Nanobody side chains at the surface of RelE

The target was the toxin RelE: MSDAPTDSPAPYRVEVASPARRDLQRLPSRIVHAVIEFISGPLAGNPHRLSKPLRNDLAGLHSARRGDYRVLLRIDDPNHTIVVVRIDHRAHAYRT

The starting nanobody, numbered sequentially along its chain, was: EVQLVESGGGLVQPGGSLRLSCVGSGRISRLYLTGWYRQAPGQEPEFLARIISDGSTKYADSVKGRFTISRDLAKSTVYLQMDYLKPEDTAVYYCNAFDLPLFVAAWGQGTQVTVSS

In silico complex, binder last:
Amino acid sequence: MSDAPTDSPAPYRVEVASPARRDLQRLPSRIVHAVIEFISGPLAGNPHRLSKPLRNDLAGLHSARRGDYRVLLRIDDPNHTIVVVRIDHRAHAYRT
Amino acid sequence: EVQLVESGGGLVQPGGSLRLSCVGSGRISRLYLTGWYRQAPGQEPEFLARIISDGSTKYADSVKGRFTISRDLAKSTVYLQMDYLKPEDTAVYYCNAFDLPLFVAAWGQGTQVTVSS
């Protein structure tokens, strides 16, 4: 009975870091609803399945895409928590 | 920190009804989103319903017309009324919530619902 956990893990706790809080404040309310529903429900339920690990300068982060937005997160398995660090929307007039 | 406790599960015959309760550690009125999921053994959690801060609701097609989400702000409680229950509704039922002022979300530990003769 040393099997790995099943595919039905307990849902993760969610925290939203300060950069992602600012990202939410700049988004239209429909996108905010969709993002919060996604991170609180499906993503929290199985963050490893619904996100992909990033490499290089972003190693340690994961990316989850849903339609026109992308969520960047850290998955803290020891604390059973995901930390949302950025929320990017496909901005067509955005320049940095 | 958001903490949630579900109650009201139990054994019920097919065609029966149950009302689940989800009580939060803080005021429900500050929660941006509260929702219900269920999970049968060996399956992923299934979305059922959610209510957001303005009172608007959303339901999964599989339960629309049978399940109703509601809230009582005075009691800091969100409810799931389940009618016309079927054996396939047997699962552990979880509530979740997103607390917008704190920017955190969590799920409760669940309540068992069993629909059997």

All structures and binding effects described here were predicted by computation, and none was measured.

The first mutant carried Phe103→Met in the nanobody's CDR3. The phenylalanine lay against the target's Val16, Arg21 and Leu24, with a backbone-to-backbone hydrogen bond to Val16. The modelled interaction became weaker. Methionine kept that bond but lost Leu24, suggesting that a flexible chain covered this patch less well than a ring.

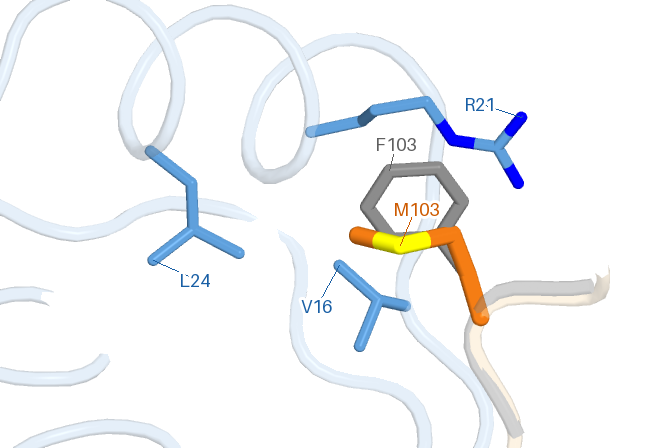
Phe103→Met beside Val16, Arg21 and Leu24, with the old side chain gray, the new one orange and target residues blue. Here and below, any dashes link polar atoms that lie close in one sampled model; the text follows the consensus of the predictions, so the two can differ.

Phe103→Met/Val104→Trp also replaced the neighbouring valine, which rested on the target's Glu15. This was predicted to be very damaging, and no reliable binding arrangement emerged. Since methionine alone had cost less, the bulky tryptophan probably added to the harm.

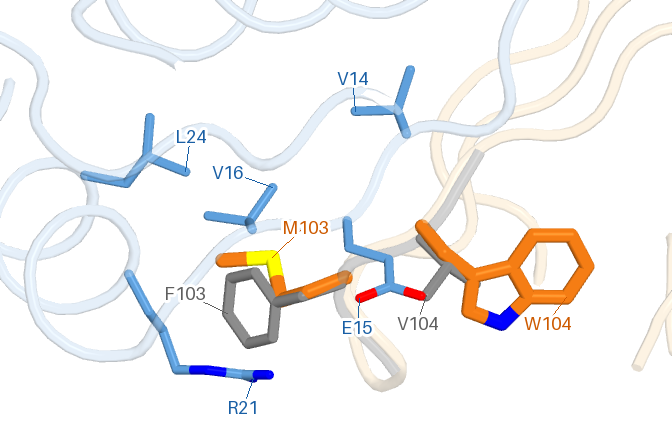
Phe103→Met/Val104→Trp with target residues Val14, Glu15, Val16, Arg21 and Leu24.

Tyr32→Phe/Arg50→Ala altered CDR1 and CDR2. The tyrosine touched the target's His33 and Ile36 and hydrogen-bonded to His33, while the arginine grazed Glu37. The modelled interaction weakened greatly. Phe32 preserved the packing without the bond, and Ala50 made no lasting contact. Removing a positive charge near Glu37 may have mattered, but the changes were not separated.

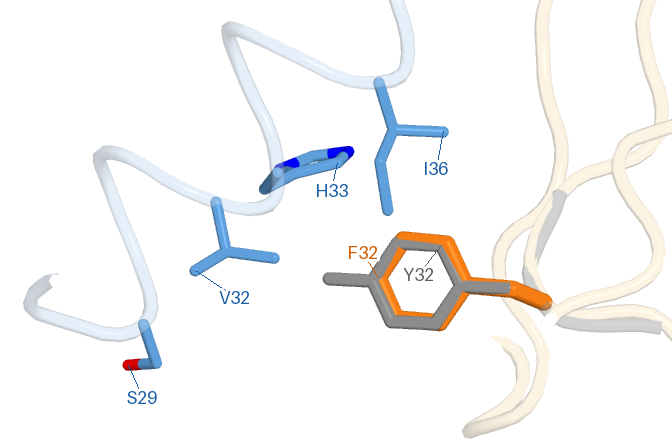
Tyr32→Phe near the target's Ser29, Val32, His33 and Ile36.

Ala105→Gly removed a CDR3 methyl group that touched the target's Val14 and Ser40, at a residue whose backbone bonded to that of Val14. The modelled interaction grew stronger, and this mutant became the running best. The backbone bond survived, and the nanobody's Phe98 now reached Ser40, although its Val104 loosened from Glu15. Glycine may have let the loop settle closer to the target.

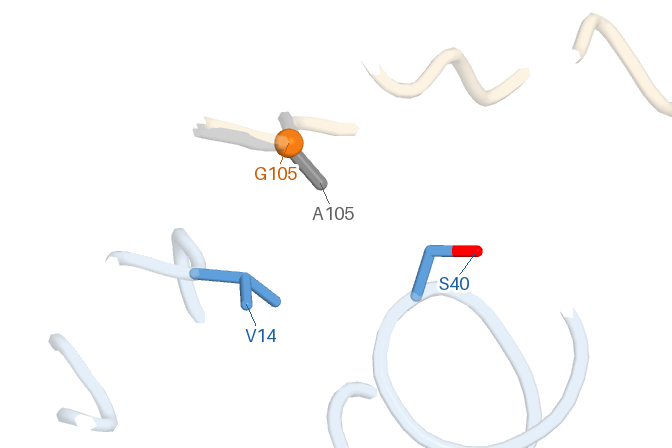
Ala105→Gly beside the target's Val14 and Ser40.

Leu33→Ala/Leu102→Gln replaced a CDR1 leucine lying on the target's Glu37 and a CDR3 leucine that just brushed Arg21. The pair was predicted to be highly damaging. Ala33 scarcely reached the target's Ile36, Gln102 had no steady partner, and the nanobody shifted, losing framework contacts with the target's Gly41 and Arg49. Leu33 may have helped to seat it on the helix.

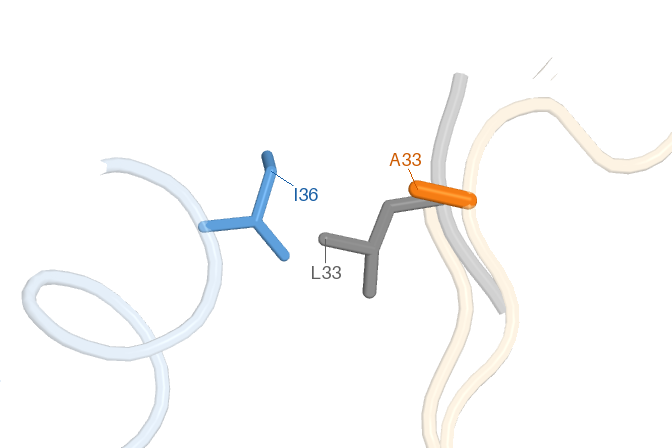
Leu33→Ala near the target's Ile36, with the old binder superimposed on the new pose.

In Phe98→Met/Phe103→Leu, two CDR3 rings gave way to nonaromatic chains. Phe98 had contacted the target's Val16, Ile36 and Ser40, and Phe103 its Val16, Arg21 and Leu24. A much weaker interaction was predicted, with no dependable placement of the nanobody. Hydrophobic character alone was apparently insufficient at one or both sites.

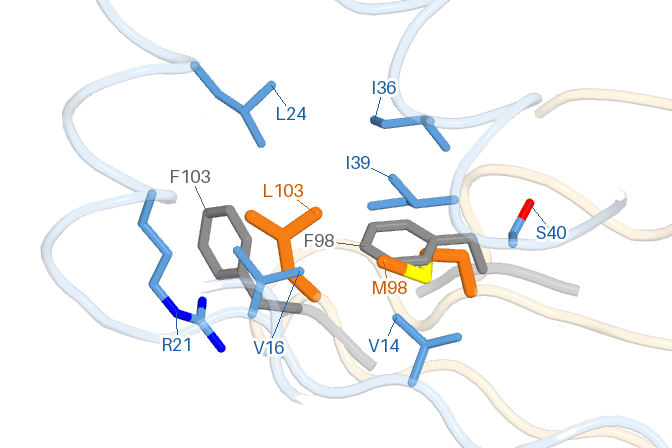
Phe98→Met/Phe103→Leu amid target residues including Val16, Arg21, Leu24, Ile36 and Ser40.

Tyr32→Phe/Phe103→Trp changed the tyrosine, which in the running best simply lay against the target's His33 and Ile36, and the ring over Val16, Arg21 and Leu24. The combination was predicted to be advantageous and was carried forward. Both new residues kept the same partners, while the nanobody's Ile52 eased away from His33. The broader indole may have covered its patch better, though the contacts did not establish which change helped.

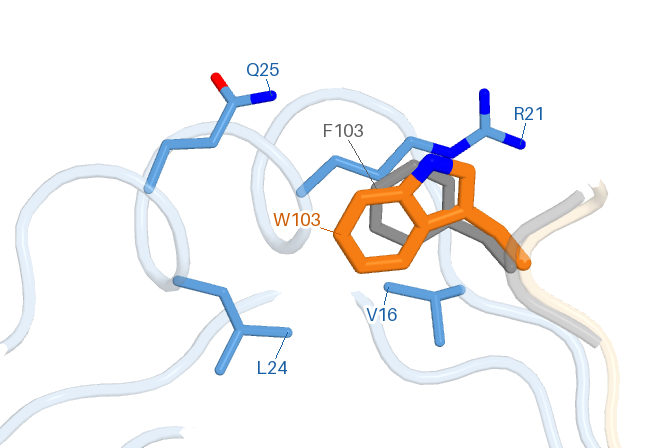
Phe103→Trp with the target's Val16, Arg21, Leu24 and Gln25.

Next came Ile52→Leu/Lys58→Tyr in CDR2, where the isoleucine lightly touched the target's His33 and the lysine formed a salt bridge with Glu37. The modelled interaction became far weaker, and the complex could not be placed with confidence. Tyrosine could not replace the lysine's positive charge, a plausible cause of the loss.

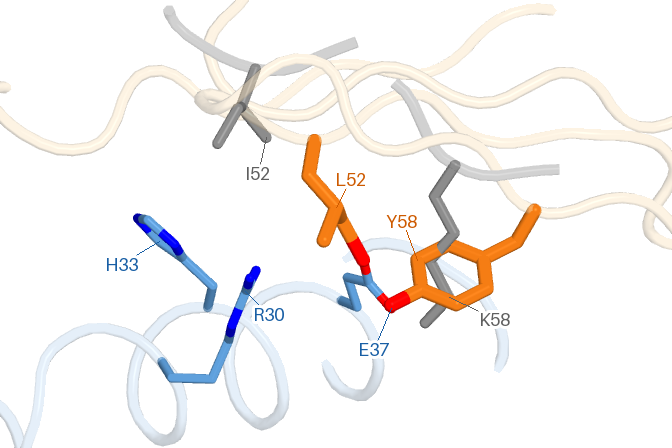
Ile52→Leu/Lys58→Tyr near the target's Arg30, His33 and Glu37.

Phe32→Tyr/Leu102→Ile restored the hydroxyl to the ring on the target's His33 and Ile36, and moved the branch point of the residue skimming Arg21. The prediction was that this was damaging. Tyr32 regained its bond to His33 and Ile102 remained peripheral, while the nanobody's Glu1 lost a salt bridge to the target's Arg13. An added hydrogen bond thus did not guarantee a better design.

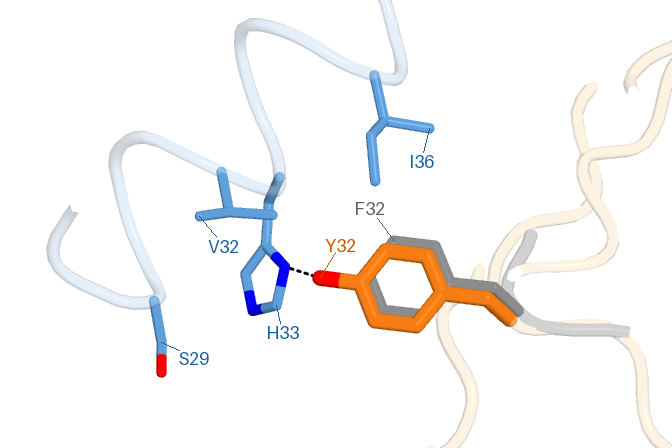
Phe32→Tyr beside the target's Ser29, Val32, His33 and Ile36.

Phe98→Trp/Val104→Ile enlarged the ring on the target's Val16, Ile36 and Ser40, along with the valine that now only grazed Val14 and Glu15. The modelled interaction weakened sharply. Trp98 reached the target's Val14 and Ile39 and hydrogen-bonded to Ser40, but Ile104 found no stable contact, and the nanobody moved, pulling Phe32 off the target's His33 and Ile36. The larger ring may have fitted only by displacing the rest of the interface.

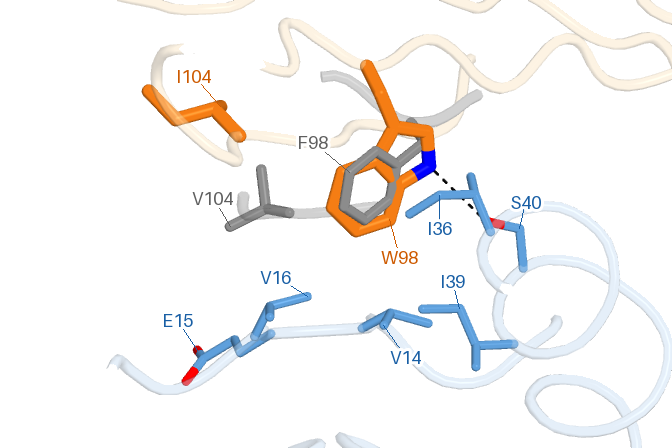
Phe98→Trp/Val104→Ile with target residues Val14, Glu15, Val16, Ile36, Ile39 and Ser40.

The single change Trp103→Met removed the indole from the target's Val16, Arg21 and Leu24. It was predicted to be damaging. This time methionine retained all three partners and the backbone bond, so the contacts alone did not explain the result. Both single methionine mutants pointed to a preference for a flat, rigid ring.

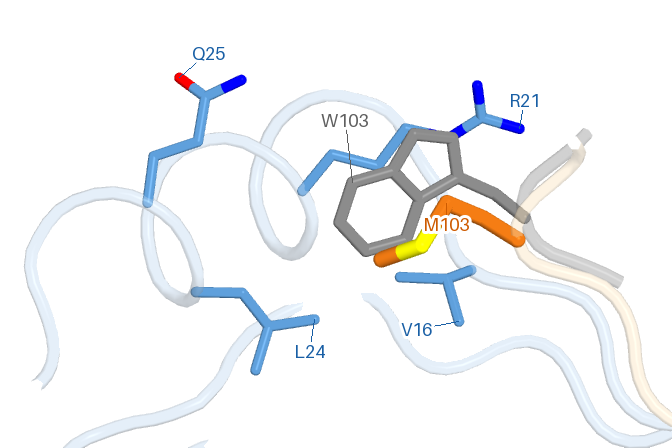
Trp103→Met beside the target's Val16, Arg21, Leu24 and Gln25.

Val104→Leu/Gly105→Gln lengthened the valine near the target's Val14 and Glu15 and added a side chain to the glycine bonded to Val14's backbone. The modelled interaction was much weaker, with no credible binding geometry. Glutamine may have crowded a spot where the two backbones approached closely.

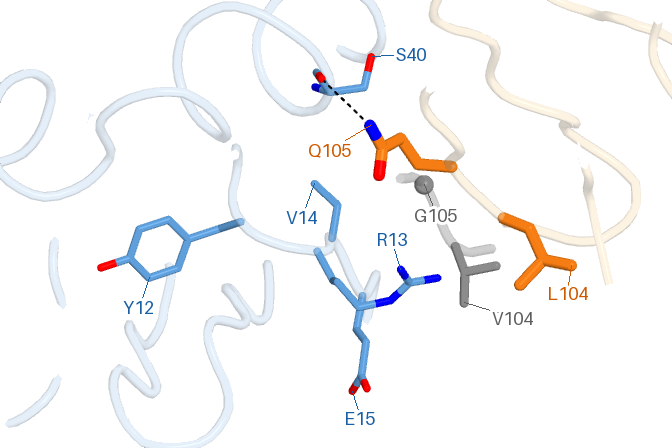
Val104→Leu/Gly105→Gln near the target's Tyr12, Arg13, Val14, Glu15 and Ser40.

Trp103→Phe/Gly105→Ala returned the starting residues to the site over the target's Val16, Arg21 and Leu24 and the site paired with Val14. This weakened the modelled interaction. Phe103 kept the same partners, but Ala105 again touched the target's Val14 and Ser40, and the nanobody's Phe98 lost Ser40. The methyl group and that ring seemed to compete for space.

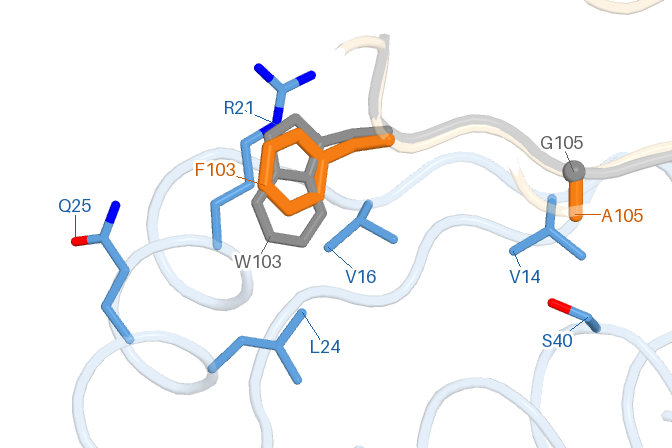
Trp103→Phe/Gly105→Ala with target residues including Val14, Val16, Arg21, Leu24 and Ser40.

Trp103→Met/Gly105→Arg altered the same two residues, whose backbones bonded to the target's Val16 and Val14. It was predicted to be severely damaging, and no trustworthy complex resulted. The loss exceeded that with methionine alone, probably because the long, charged arginine had too little room.

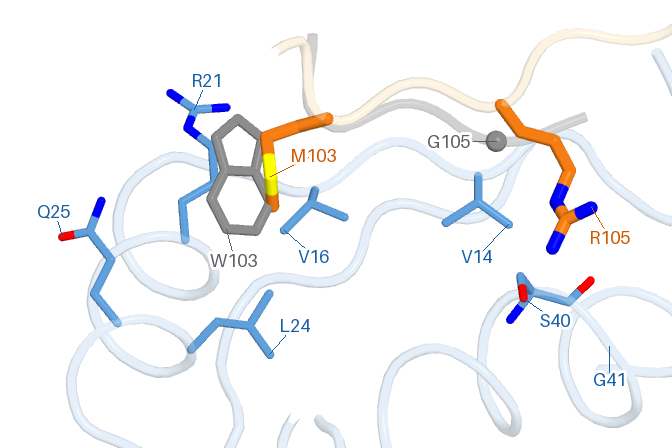
Trp103→Met/Gly105→Arg among target residues including Val14, Val16, Arg21, Leu24 and Ser40.

Leu33→Gly/Val104→Ile stripped away the side chain resting on the target's Glu37 and extended the one bordering Val14 and Glu15. The modelled interaction became far weaker. Neither new residue held a contact, and the nanobody adopted a different orientation. This was consistent with Leu33 acting as a support, although Ile104 could also have been responsible.

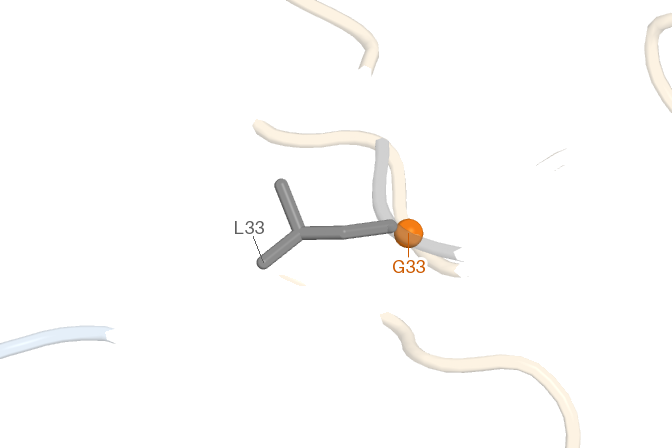
Leu33→Gly, with the old binder overlaid on the new pose and no target residue near enough to draw.

Leu102→Glu/Trp103→Tyr replaced the leucine at the edge of the target's Arg21 and the indole on Val16, Arg21 and Leu24. The modelled interaction strengthened, making this the running best. Tyr103 kept the packing and backbone bond and added a hydrogen bond to the target's Gln25. Glu102 still only brushed Arg21, though their opposite charges may have helped. Elsewhere, the nanobody's Arg27 gained a salt bridge to the target's Glu15 and its Leu33 met Ile36, while its Val2 replaced Glu1 against Arg13. Neither change could be credited alone.

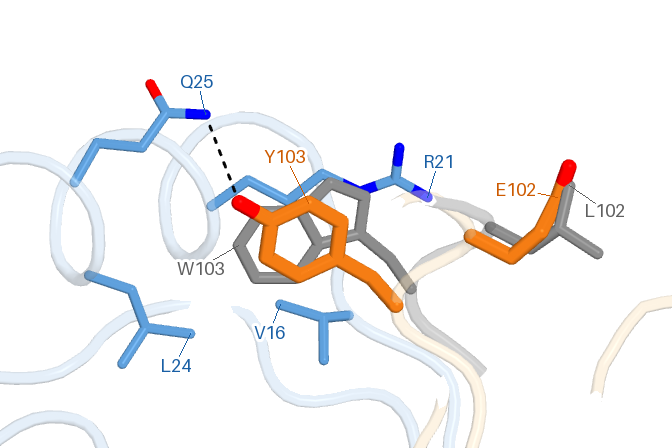
Leu102→Glu/Trp103→Tyr beside the target's Val16, Arg21, Leu24 and Gln25.

Gly105→Leu placed a branched side chain on the residue that met the target's Val14 through its backbone. This was predicted to be very damaging. Leucine kept the bond and touched the target's Val14 and Ser40, but the nanobody shifted, forming new framework contacts while losing those just gained by Val2, Arg27 and Leu33. The side chain probably acted as a wedge.

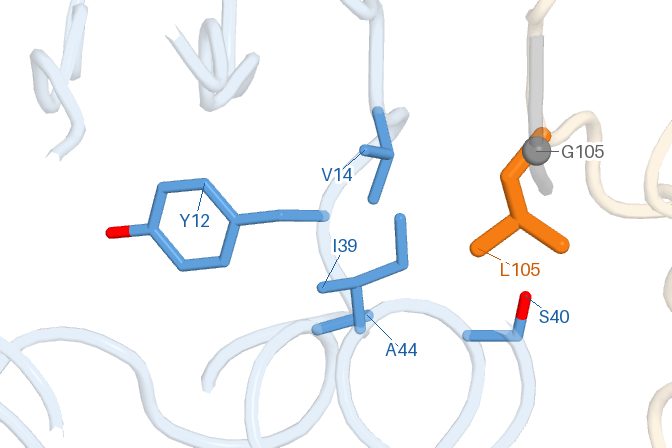
Gly105→Leu near the target's Tyr12, Val14, Ile39, Ser40 and Ala44.

Tyr103→Phe/Gly105→Ala removed the hydroxyl bonded to the target's Gln25 and put a methyl on the glycine paired with Val14. The modelled interaction weakened greatly. Phe103 kept its packing without the Gln25 bond, Ala105 touched the target's Val14 and Ser40, and the nanobody's Phe98 lost contact with Ile39. The missing bond and renewed crowding may both have contributed.

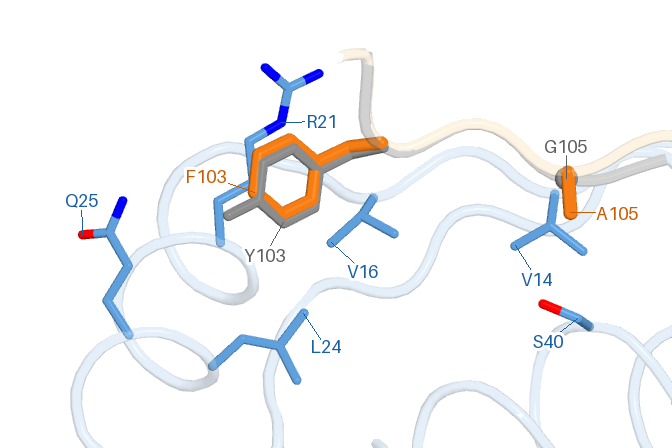
Tyr103→Phe/Gly105→Ala with the target's Val14, Val16, Arg21, Leu24, Gln25 and Ser40.

The best design overall carried Tyr32→Phe/Leu102→Glu/Phe103→Tyr/Ala105→Gly. Its modelled interaction was far stronger than that of the starting nanobody, and its interface was predicted with confidence.

Its sequence was: EVQLVESGGGLVQPGGSLRLSCVGSGRISRLFLTGWYRQAPGQEPEFLARIISDGSTKYADSVKGRFTISRDLAKSTVYLQMDYLKPEDTAVYYCNAFDLPEYVGAWGQGTQVTVSS

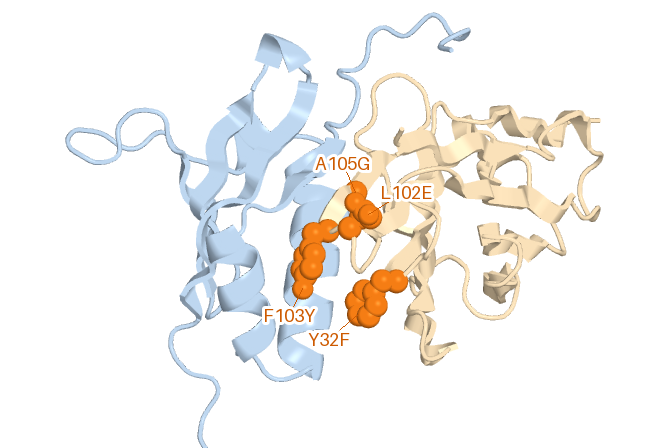
The final complex, with RelE pale blue, the nanobody pale orange and side chains differing from the start shown as orange spheres.

The predictions favored a CDR3 whose backbone paired with RelE's Val14 and Val16. Nanobody position 105 did best as glycine, and position 103 as an aromatic residue covering the target's Val16, Arg21 and Leu24; in the best design this was tyrosine, which also reached Gln25. Phe98 suited the hydrophobic surface formed by the target's Val16, Ile36 and Ile39.

Around this core, the favored nanobody set Phe32, Leu33 and Ile52 along the target's helix at His33, Ile36 and Glu37. Its positive side chains met the target's acids, Arg50 and Lys58 at Glu37 and Arg27 at Glu15, while its Asn96 and Trp107 bonded to the backbone of the target's Ser40. The predictions argued most directly against bulk at nanobody position 105 and methionine at 103. On the less certain evidence of paired changes, they also discouraged shrinking Leu33, replacing Phe98, enlarging Val104 or removing the positive charges facing RelE's Glu37.